Edits to a minibinder against an Aureispira DinB family protein

Target, a DinB family protein from Aureispira (possibly one domain of it): MKEAITLLRNIRANYVRELNQLTLDELNYIPPTHNNNIIWNIGHSLVVQQLLCYKFSNLDTYLTDPILAKYARGTAPTANVPKIEVDLIRKMLIKSVDLLEKDMAAQRFQVYKEYTVGFGAHLTSITEAITFNNVHESLHYGYLMALKKLL

Starting binder: SNEADRVDPEDKEFVLRQIEKVPGVTEETKVLLKWLLKVTDSASEILEGMKSMLSDAKNPADIKLLRIVIKRFTPIVAAKKLKSGQ

Here is the predicted structure of the unmutated complex.
């Protein structure tokens, strides 16, 4: 499990590097061939991690309901994301991994709502959720790298 | 972690009250300001975030709200810096 959290932290460092390297306009750019952008993929990764690890463990997330809804599966950008929201996402990308590690050490994950997700994965525990989440975030990072080529 | 820069709960509560008191504030501004207060306990980071929001704000009610809360936090952050030996 320590190895899975280390991998998540490395994926999040890559996301933070992208937020630091790209301009607000580049983060918000939707290529003509696509329906989302770089900032949506990063926000979506943050939101989904919170749902998989906390909501399905019958715990409150560290995000608010409007943010969870804004970046949920099946959504797309409806307006440019402002600098303050990018800054808050940047902070939460690292903070959410620290909180996951702390909450694991504190044994806060006592129950898990069984759920079937993409790729036919059936999740029954926080351990399986973290493992699948690393796959999901890596997928969105790969998608982000393709979007960068279209800037 | 800077204990001297830690925001008092009363000052967070003041911001939450202003969000509800100032009519016409956009939902986006309410969401982002509440999220800023949730993400950090640093008075200086809260002030910096509110200033960033003001620089982008176009809605008159949003501008009014942000000026009110910045006015509250500016002396608080300045006082905390003086006590830290600035």
């Amino acid at each position: 499990m320590k190895e899975a959290i280390t991998l998540l932290r490395n994926i999040r460092a890559n996301y933070v590097r992208e937020l630091n390297q790209l301009t607000l306009d580049e983060l918000n750019y939707i290529p003509p061939t696509h329906n989302n952008n770089i900032i949506w993929n990063i926000g979506h990764s943050l939101v989904v991690q919170q749902l998989l690890c906390y909501k399905f463990s019958n715990l409150d997330t560290y995000l608010t309901d409007p943010i969870l809804a804004k970046y949920a599966r099946g959504t797309a950008p409806t307006a440019n994301v402002p600098k303050i929201e990018v800054d808050l996402i940047r902070k939460m990308l690292i903070k959410s991994v620290d909180l996951l590690e702390k909450d694991m050490a504190a044994q806060r994950f006592q129950v898990y709502k069984e759920y079937t997700v993409g790729f036919g994965a059936h999740l029954t525990s926080i351990t399986e959720a973290i493992t699948f989440n690393n796959v999901h975030e890596s997928l969105h990072y790969g998608y982000l790298m393709a979007l960068k080529k279209l800037l | 972690s800077n204990e001297a820069d830690r925001v008092d709960p009363e000052d967070k509560e003041f911001v939450l009250r202003q969000i509800e008191k100032v009519p016409g504030v956009t939902e986006e501004t309410k969401v982002l300001l509440k999220w800023l207060l949730k993400v950090t306990d640093s008075a200086s980071e809260i002030l910096e975030g509110m200033k960033s929001m003001l620089s982008d704000a176009k809605n008159p009610a949003d501008i009014k709200l942000l000026r009110i809360v910045i006015k509250r936090f500016t002396p608080i952050v300045a006082a905390k810096k003086l006590k830290s030996g600035q």

All structures and binding effects described here were computed, and none is an experimental finding.

Once L36I+M53F was introduced, the predicted interaction weakened greatly. Binder position 36, in helix 2, still touched target L88, and position 53, in helix 3, still touched target I84. Nearby, binder V39 lost L88, while L32, W35 and K38 gained contacts. The new shapes may have fitted less well, but the contacts did not explain the loss or separate the edits. The starting design remained the best design so far.

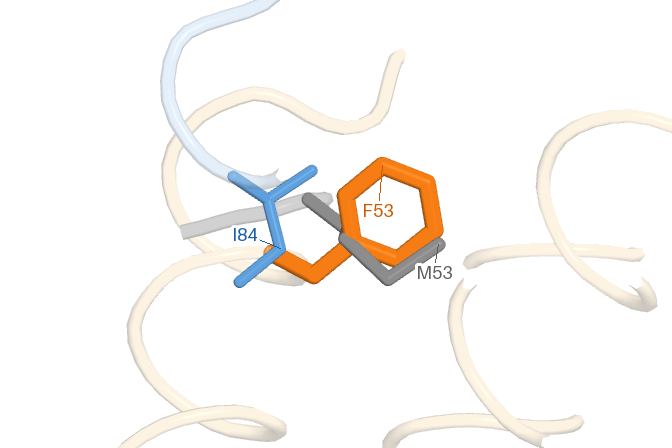
M53F beside target I84, with the old side chain in gray, the new one in orange and the target's residues in blue. Dashes in these pictures mark polar contacts in a single prediction; the text goes by what most predictions agree on, which may be fewer bonds.

In the V39Y+S52Y variant, the modelled interaction was much weaker, and the binder could not be placed reliably. Binder V39, in helix 2, had rested against target L88, K91 and M92 and formed a backbone hydrogen bond to K95; S52, in helix 3, had only grazed K83 and I84. Crowding by either tyrosine was plausible, and neither was kept.

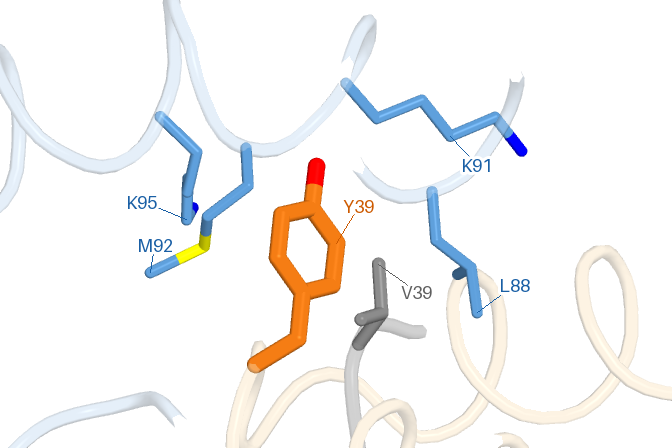
V39Y with target L88, K91, M92 and K95.

Against the best design so far, E28D+E45R was predicted to bind far worse and was discarded. Shortening binder E28, in helix 2, removed its approach to the similarly charged target E85. In helix 3, however, arginine replaced the salt bridge between binder E45 and target K91 with neighbouring positive charges. That reversal was the likelier cause, although it was not tested alone.

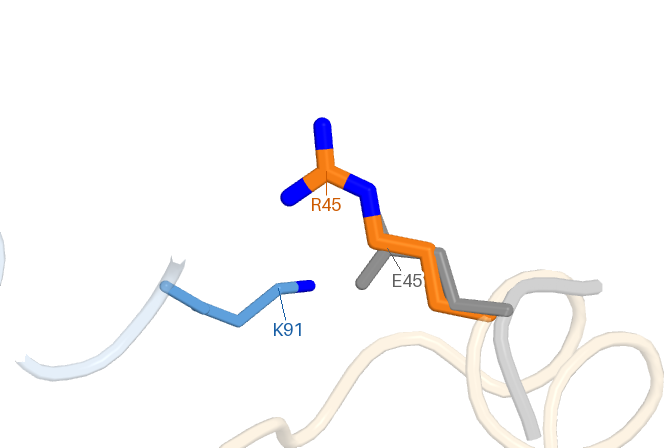
E45R with target K91.

With S52N, the binder was expected to hold the target more loosely. The serine had brushed target K83 and I84, and the asparagine brushed K83 and D87. These marginal contacts offered no clear explanation, and the serine stayed.

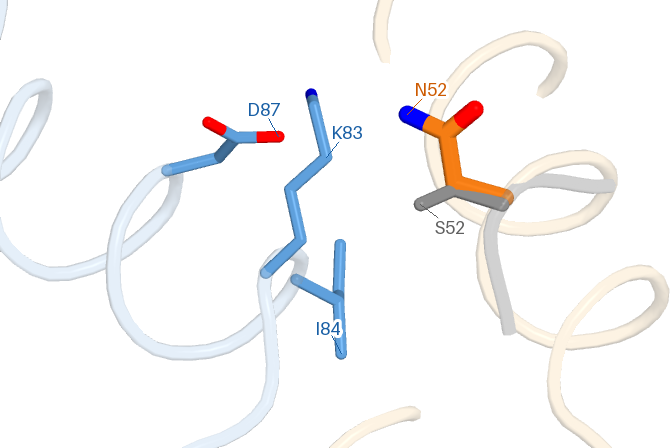
S52N with target K83, I84 and D87.

Evaluation of W35F gave stronger predicted binding. The tryptophan, in binder helix 2, had lain against a hydrophobic patch formed by target L63, I67, L88, I89 and M92. Phenylalanine retained L63, I67 and L88. Around it, binder L32 gained target P82 and I84, K38 gained L63, V31 lost I67, and E28 no longer approached E85. The smaller, wholly nonpolar ring may have let the helix settle more favorably. This variant became the best design so far.

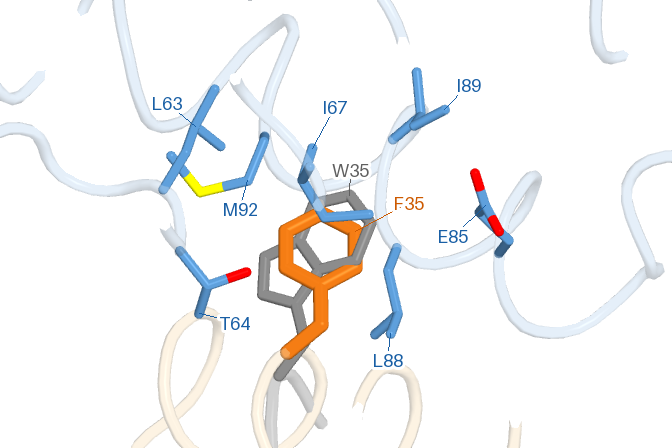
W35F with target residues including L63, I67, L88, I89 and M92.

Predicted affinity following E45M turned out lower, and the edit was dropped. Methionine still lay against target K91 but could not form the glutamate's salt bridge. This single edit suggested that the negative charge mattered more than simple contact with the lysine.

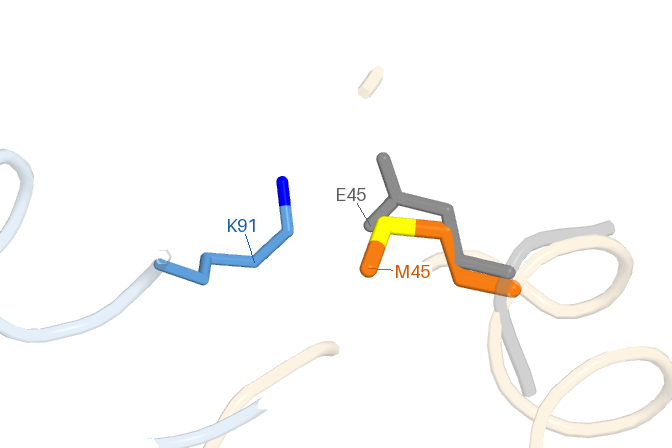
E45M with target K91.

Once L36F was introduced, the modelled interaction weakened sharply. The binder's leucine had touched target L88, and the phenylalanine reached I84 as well. The added contact brought no benefit, perhaps because a rigid aromatic ring was too bulky for this space. Leucine was retained.

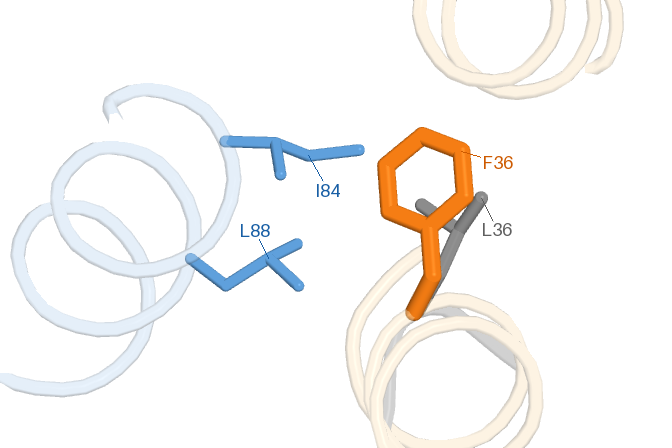
L36F with target I84 and L88.

In the K38R variant, the predicted interaction was essentially preserved. Both side chains, extending from binder helix 2, lay along the target loop at Y62, L63 and T64. Arginine added a hydrogen bond to the L63 backbone without an evident gain, so either long basic residue appeared suitable. The best design so far kept its lysine.

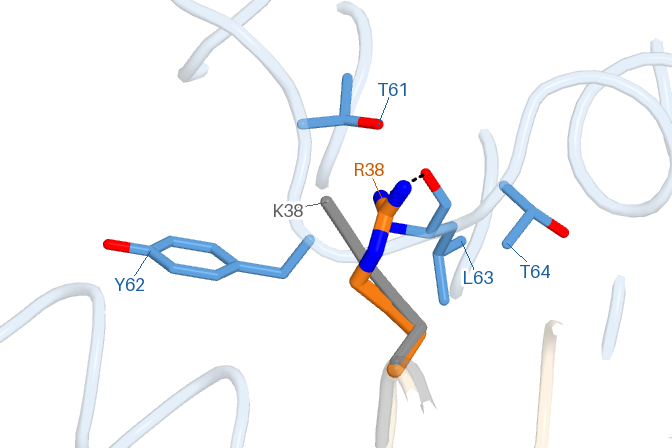
K38R with target T61, Y62, L63 and T64.

Relative to the best design so far, V39A was computed to bind worse and was set aside. Alanine kept target L88 and M92 and the backbone hydrogen bond to K95, but lost K91. Binder F35 gained I89 and M92, which apparently did not make up for the surface that valine had covered.

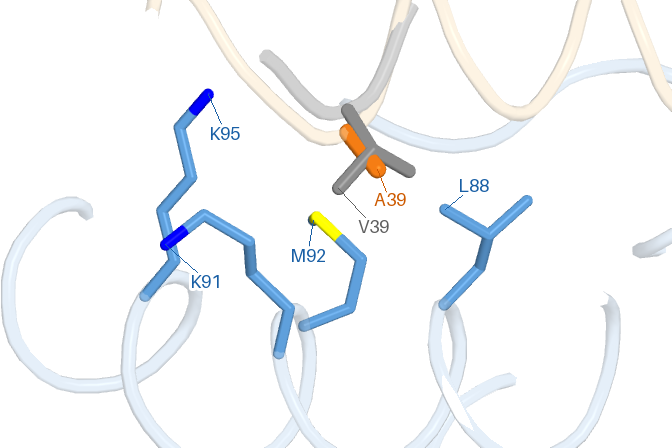
V39A with target L88, K91, M92 and K95.

With L32H+T40L, the binder was predicted to hold the target more tightly. In binder helix 2, histidine preserved the leucine's contacts with target P82, I84 and E85 and added a hydrogen bond to E85. In the loop after that helix, leucine kept the threonine's contact with K91 and extended to L88. Binder K38 also gained a hydrogen bond to the target T61 backbone, and D41 a salt bridge with K95. A polar partner for E85 and more hydrophobic cover for L88 could both have helped, but their shares were unresolved. Both edits were carried into the new best design so far.

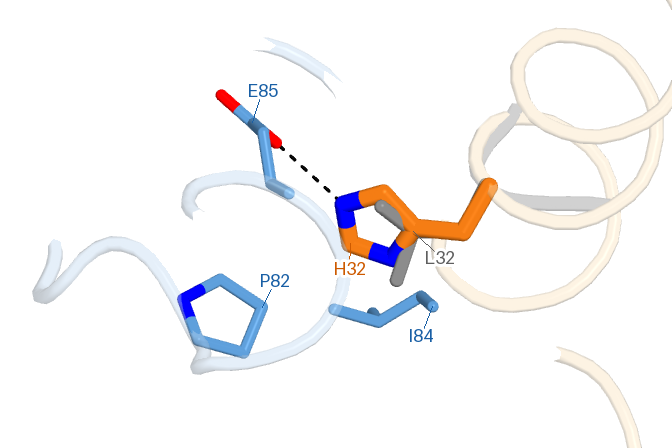
L32H with target P82, I84 and E85.

Evaluation of E45Y+M53L gave much weaker predicted binding, with no dependable binding geometry. Binder E45 had paired with target K91, and M53 had rested on I84. Removing the charge was consistent with the loss seen for E45M, though the branched leucine could also have contributed. Neither edit was adopted.

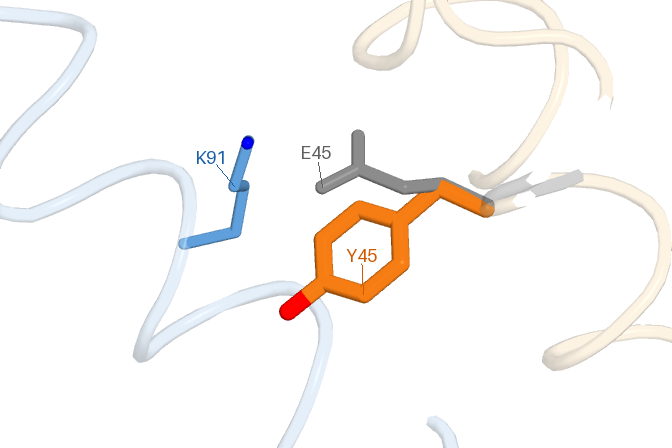
E45Y with target K91, with the variant laid onto the earlier design's pose.

Predicted affinity following E28A+D41E turned out far lower, and the binder's placement was again uncertain. Binder E28 had only skimmed target P82, whereas D41, in the loop, had formed the salt bridge with K95. Glutamate retained the charge, but its extra length may have disturbed the pairing or the loop. An effect of E28A could not be excluded, and both edits were dropped.

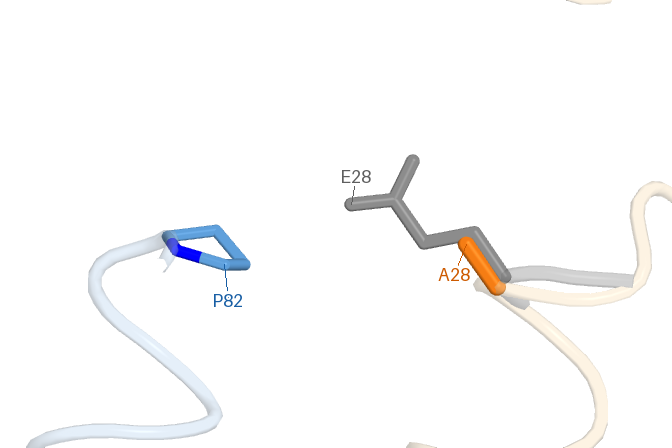
E28A with target P82, with the variant laid onto the earlier design's pose.

Once F35Y was introduced, the computed interaction weakened markedly. The binder's ring still met target L63, I67 and L88, but lost I89 and gained T64. Tyrosine differs only by a hydroxyl group, which was probably costly to accommodate in this hydrophobic patch. Phenylalanine stayed.

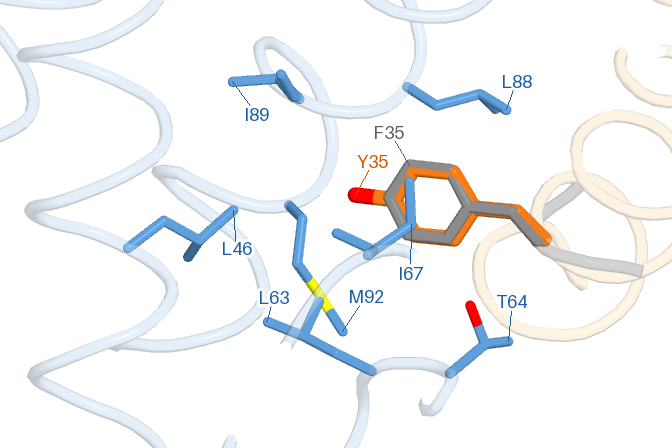
F35Y with target residues including L63, T64, I67, L88 and I89.

In the K34R+L36A variant, the modelled interaction was about the same. Position 34, in binder helix 2, made only glancing contact with target T64 as either residue, and alanine at 36 still reached L88. Unless the edits offset each other, position 36 tolerated a smaller side chain much better than an aromatic one. The best design so far was unchanged.

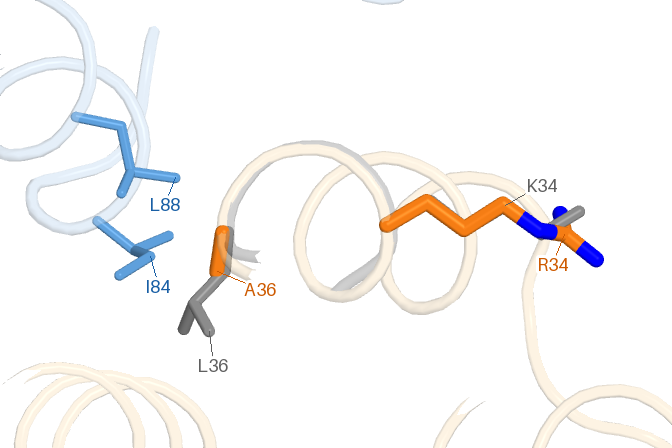
L36A and K34R with target I84 and L88.

Compared with the best design so far, L36F+G49M was predicted to be far worse and was rejected. Phenylalanine touched target L88, as leucine had, while methionine in binder helix 3 pressed against I84, which glycine had scarcely reached. L36F alone had already caused a large loss in an earlier design, so this result said little about G49M.

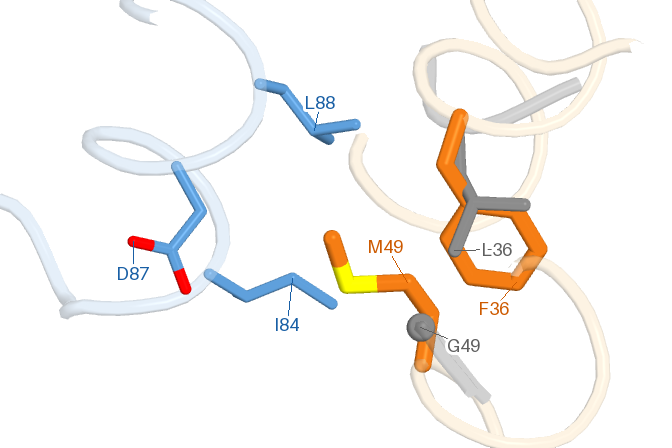
L36F and G49M with target I84, D87 and L88.

With S52Q, the binder was expected to bind about as well as the best design so far, and the edit was not kept. Like serine, glutamine only brushed target K83, and binder K38 lost its hydrogen bond to the T61 backbone. The contacts did not show why glutamine was tolerated when asparagine, in an earlier design, was not.

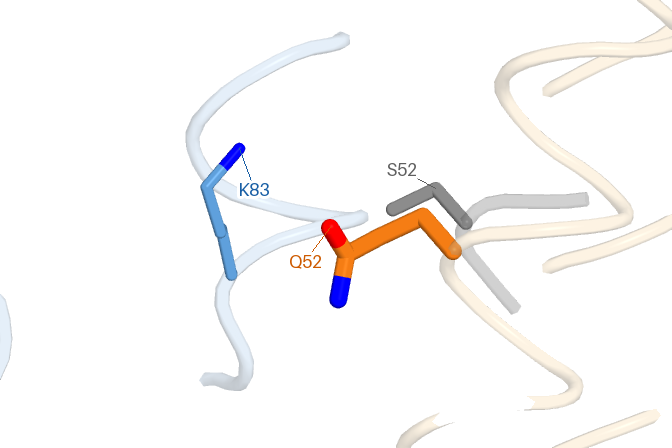
S52Q with target K83.

Evaluation of V31I showed no appreciable change in predicted binding. Both side chains, in binder helix 2, rested on target P66, so the extra carbon found no new partner. The hydrogen bond from binder K38 to target T61 again disappeared, suggesting that it contributed little. Valine was retained.

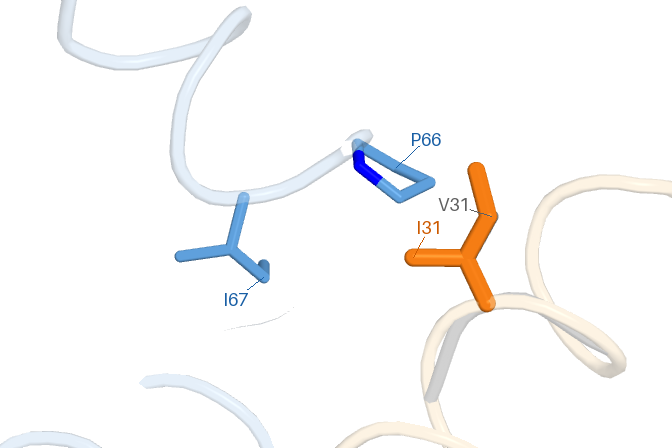
V31I with target P66 and I67.

Predicted affinity following L40I+E45Y turned out lower, and the variant was not adopted. Isoleucine preserved the binder loop's contacts with target L88 and K91, but tyrosine gave up the K91 salt bridge and found no lasting partner. Binder K38 also lost its bond to T61. The missing salt bridge was the more likely cause, given E45M, although L40I was not tested separately.

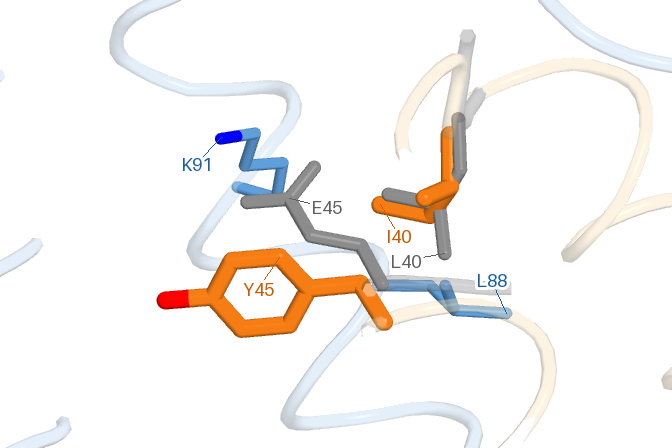
L40I and E45Y with target L88 and K91.

The best design overall carried L32H+W35F+T40L. It was predicted to bind far better than the starting design, with a confidently modelled interface.

Final binder: SNEADRVDPEDKEFVLRQIEKVPGVTEETKVHLKFLLKVLDSASEILEGMKSMLSDAKNPADIKLLRIVIKRFTPIVAAKKLKSGQ

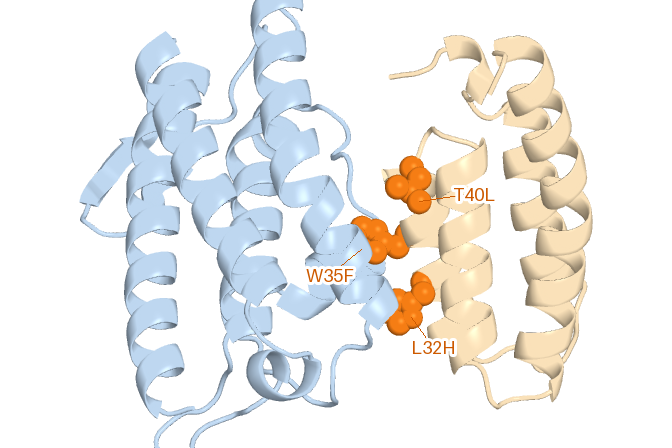
The whole final complex, with the target in pale blue, the binder in pale orange and the side chains that differ from the start as orange spheres.

Overall, the predictions favored nonpolar side chains of well-matched size over the target's hydrophobic patch, with polar partners at its edge. Against target L63, I67, L88 and I89, binder position 35 did better with phenylalanine than with tryptophan or tyrosine. Valine suited position 39, against L88, K91 and M92, better than alanine. Histidine at 32, hydrogen-bonded to target E85, and leucine at 40, covering L88 and K91, were favored as a pair. The target's lysines were best met by binder acids: E45 for K91, where every variant replacing it fared worse, and, on less direct evidence, D41 for K95.

The models were more permissive at binder position 31, which accepted valine or isoleucine against target P66, and at 38, which accepted lysine or arginine along the Y62 to T64 loop. They argued against phenylalanine at 36, a hydroxyl on the ring at 35, asparagine at 52 and removal of the negative charge at 45. M53 was best left on target I84, although its replacements were tried only alongside other edits. Added bulk or extra contacts did not by themselves improve predicted binding.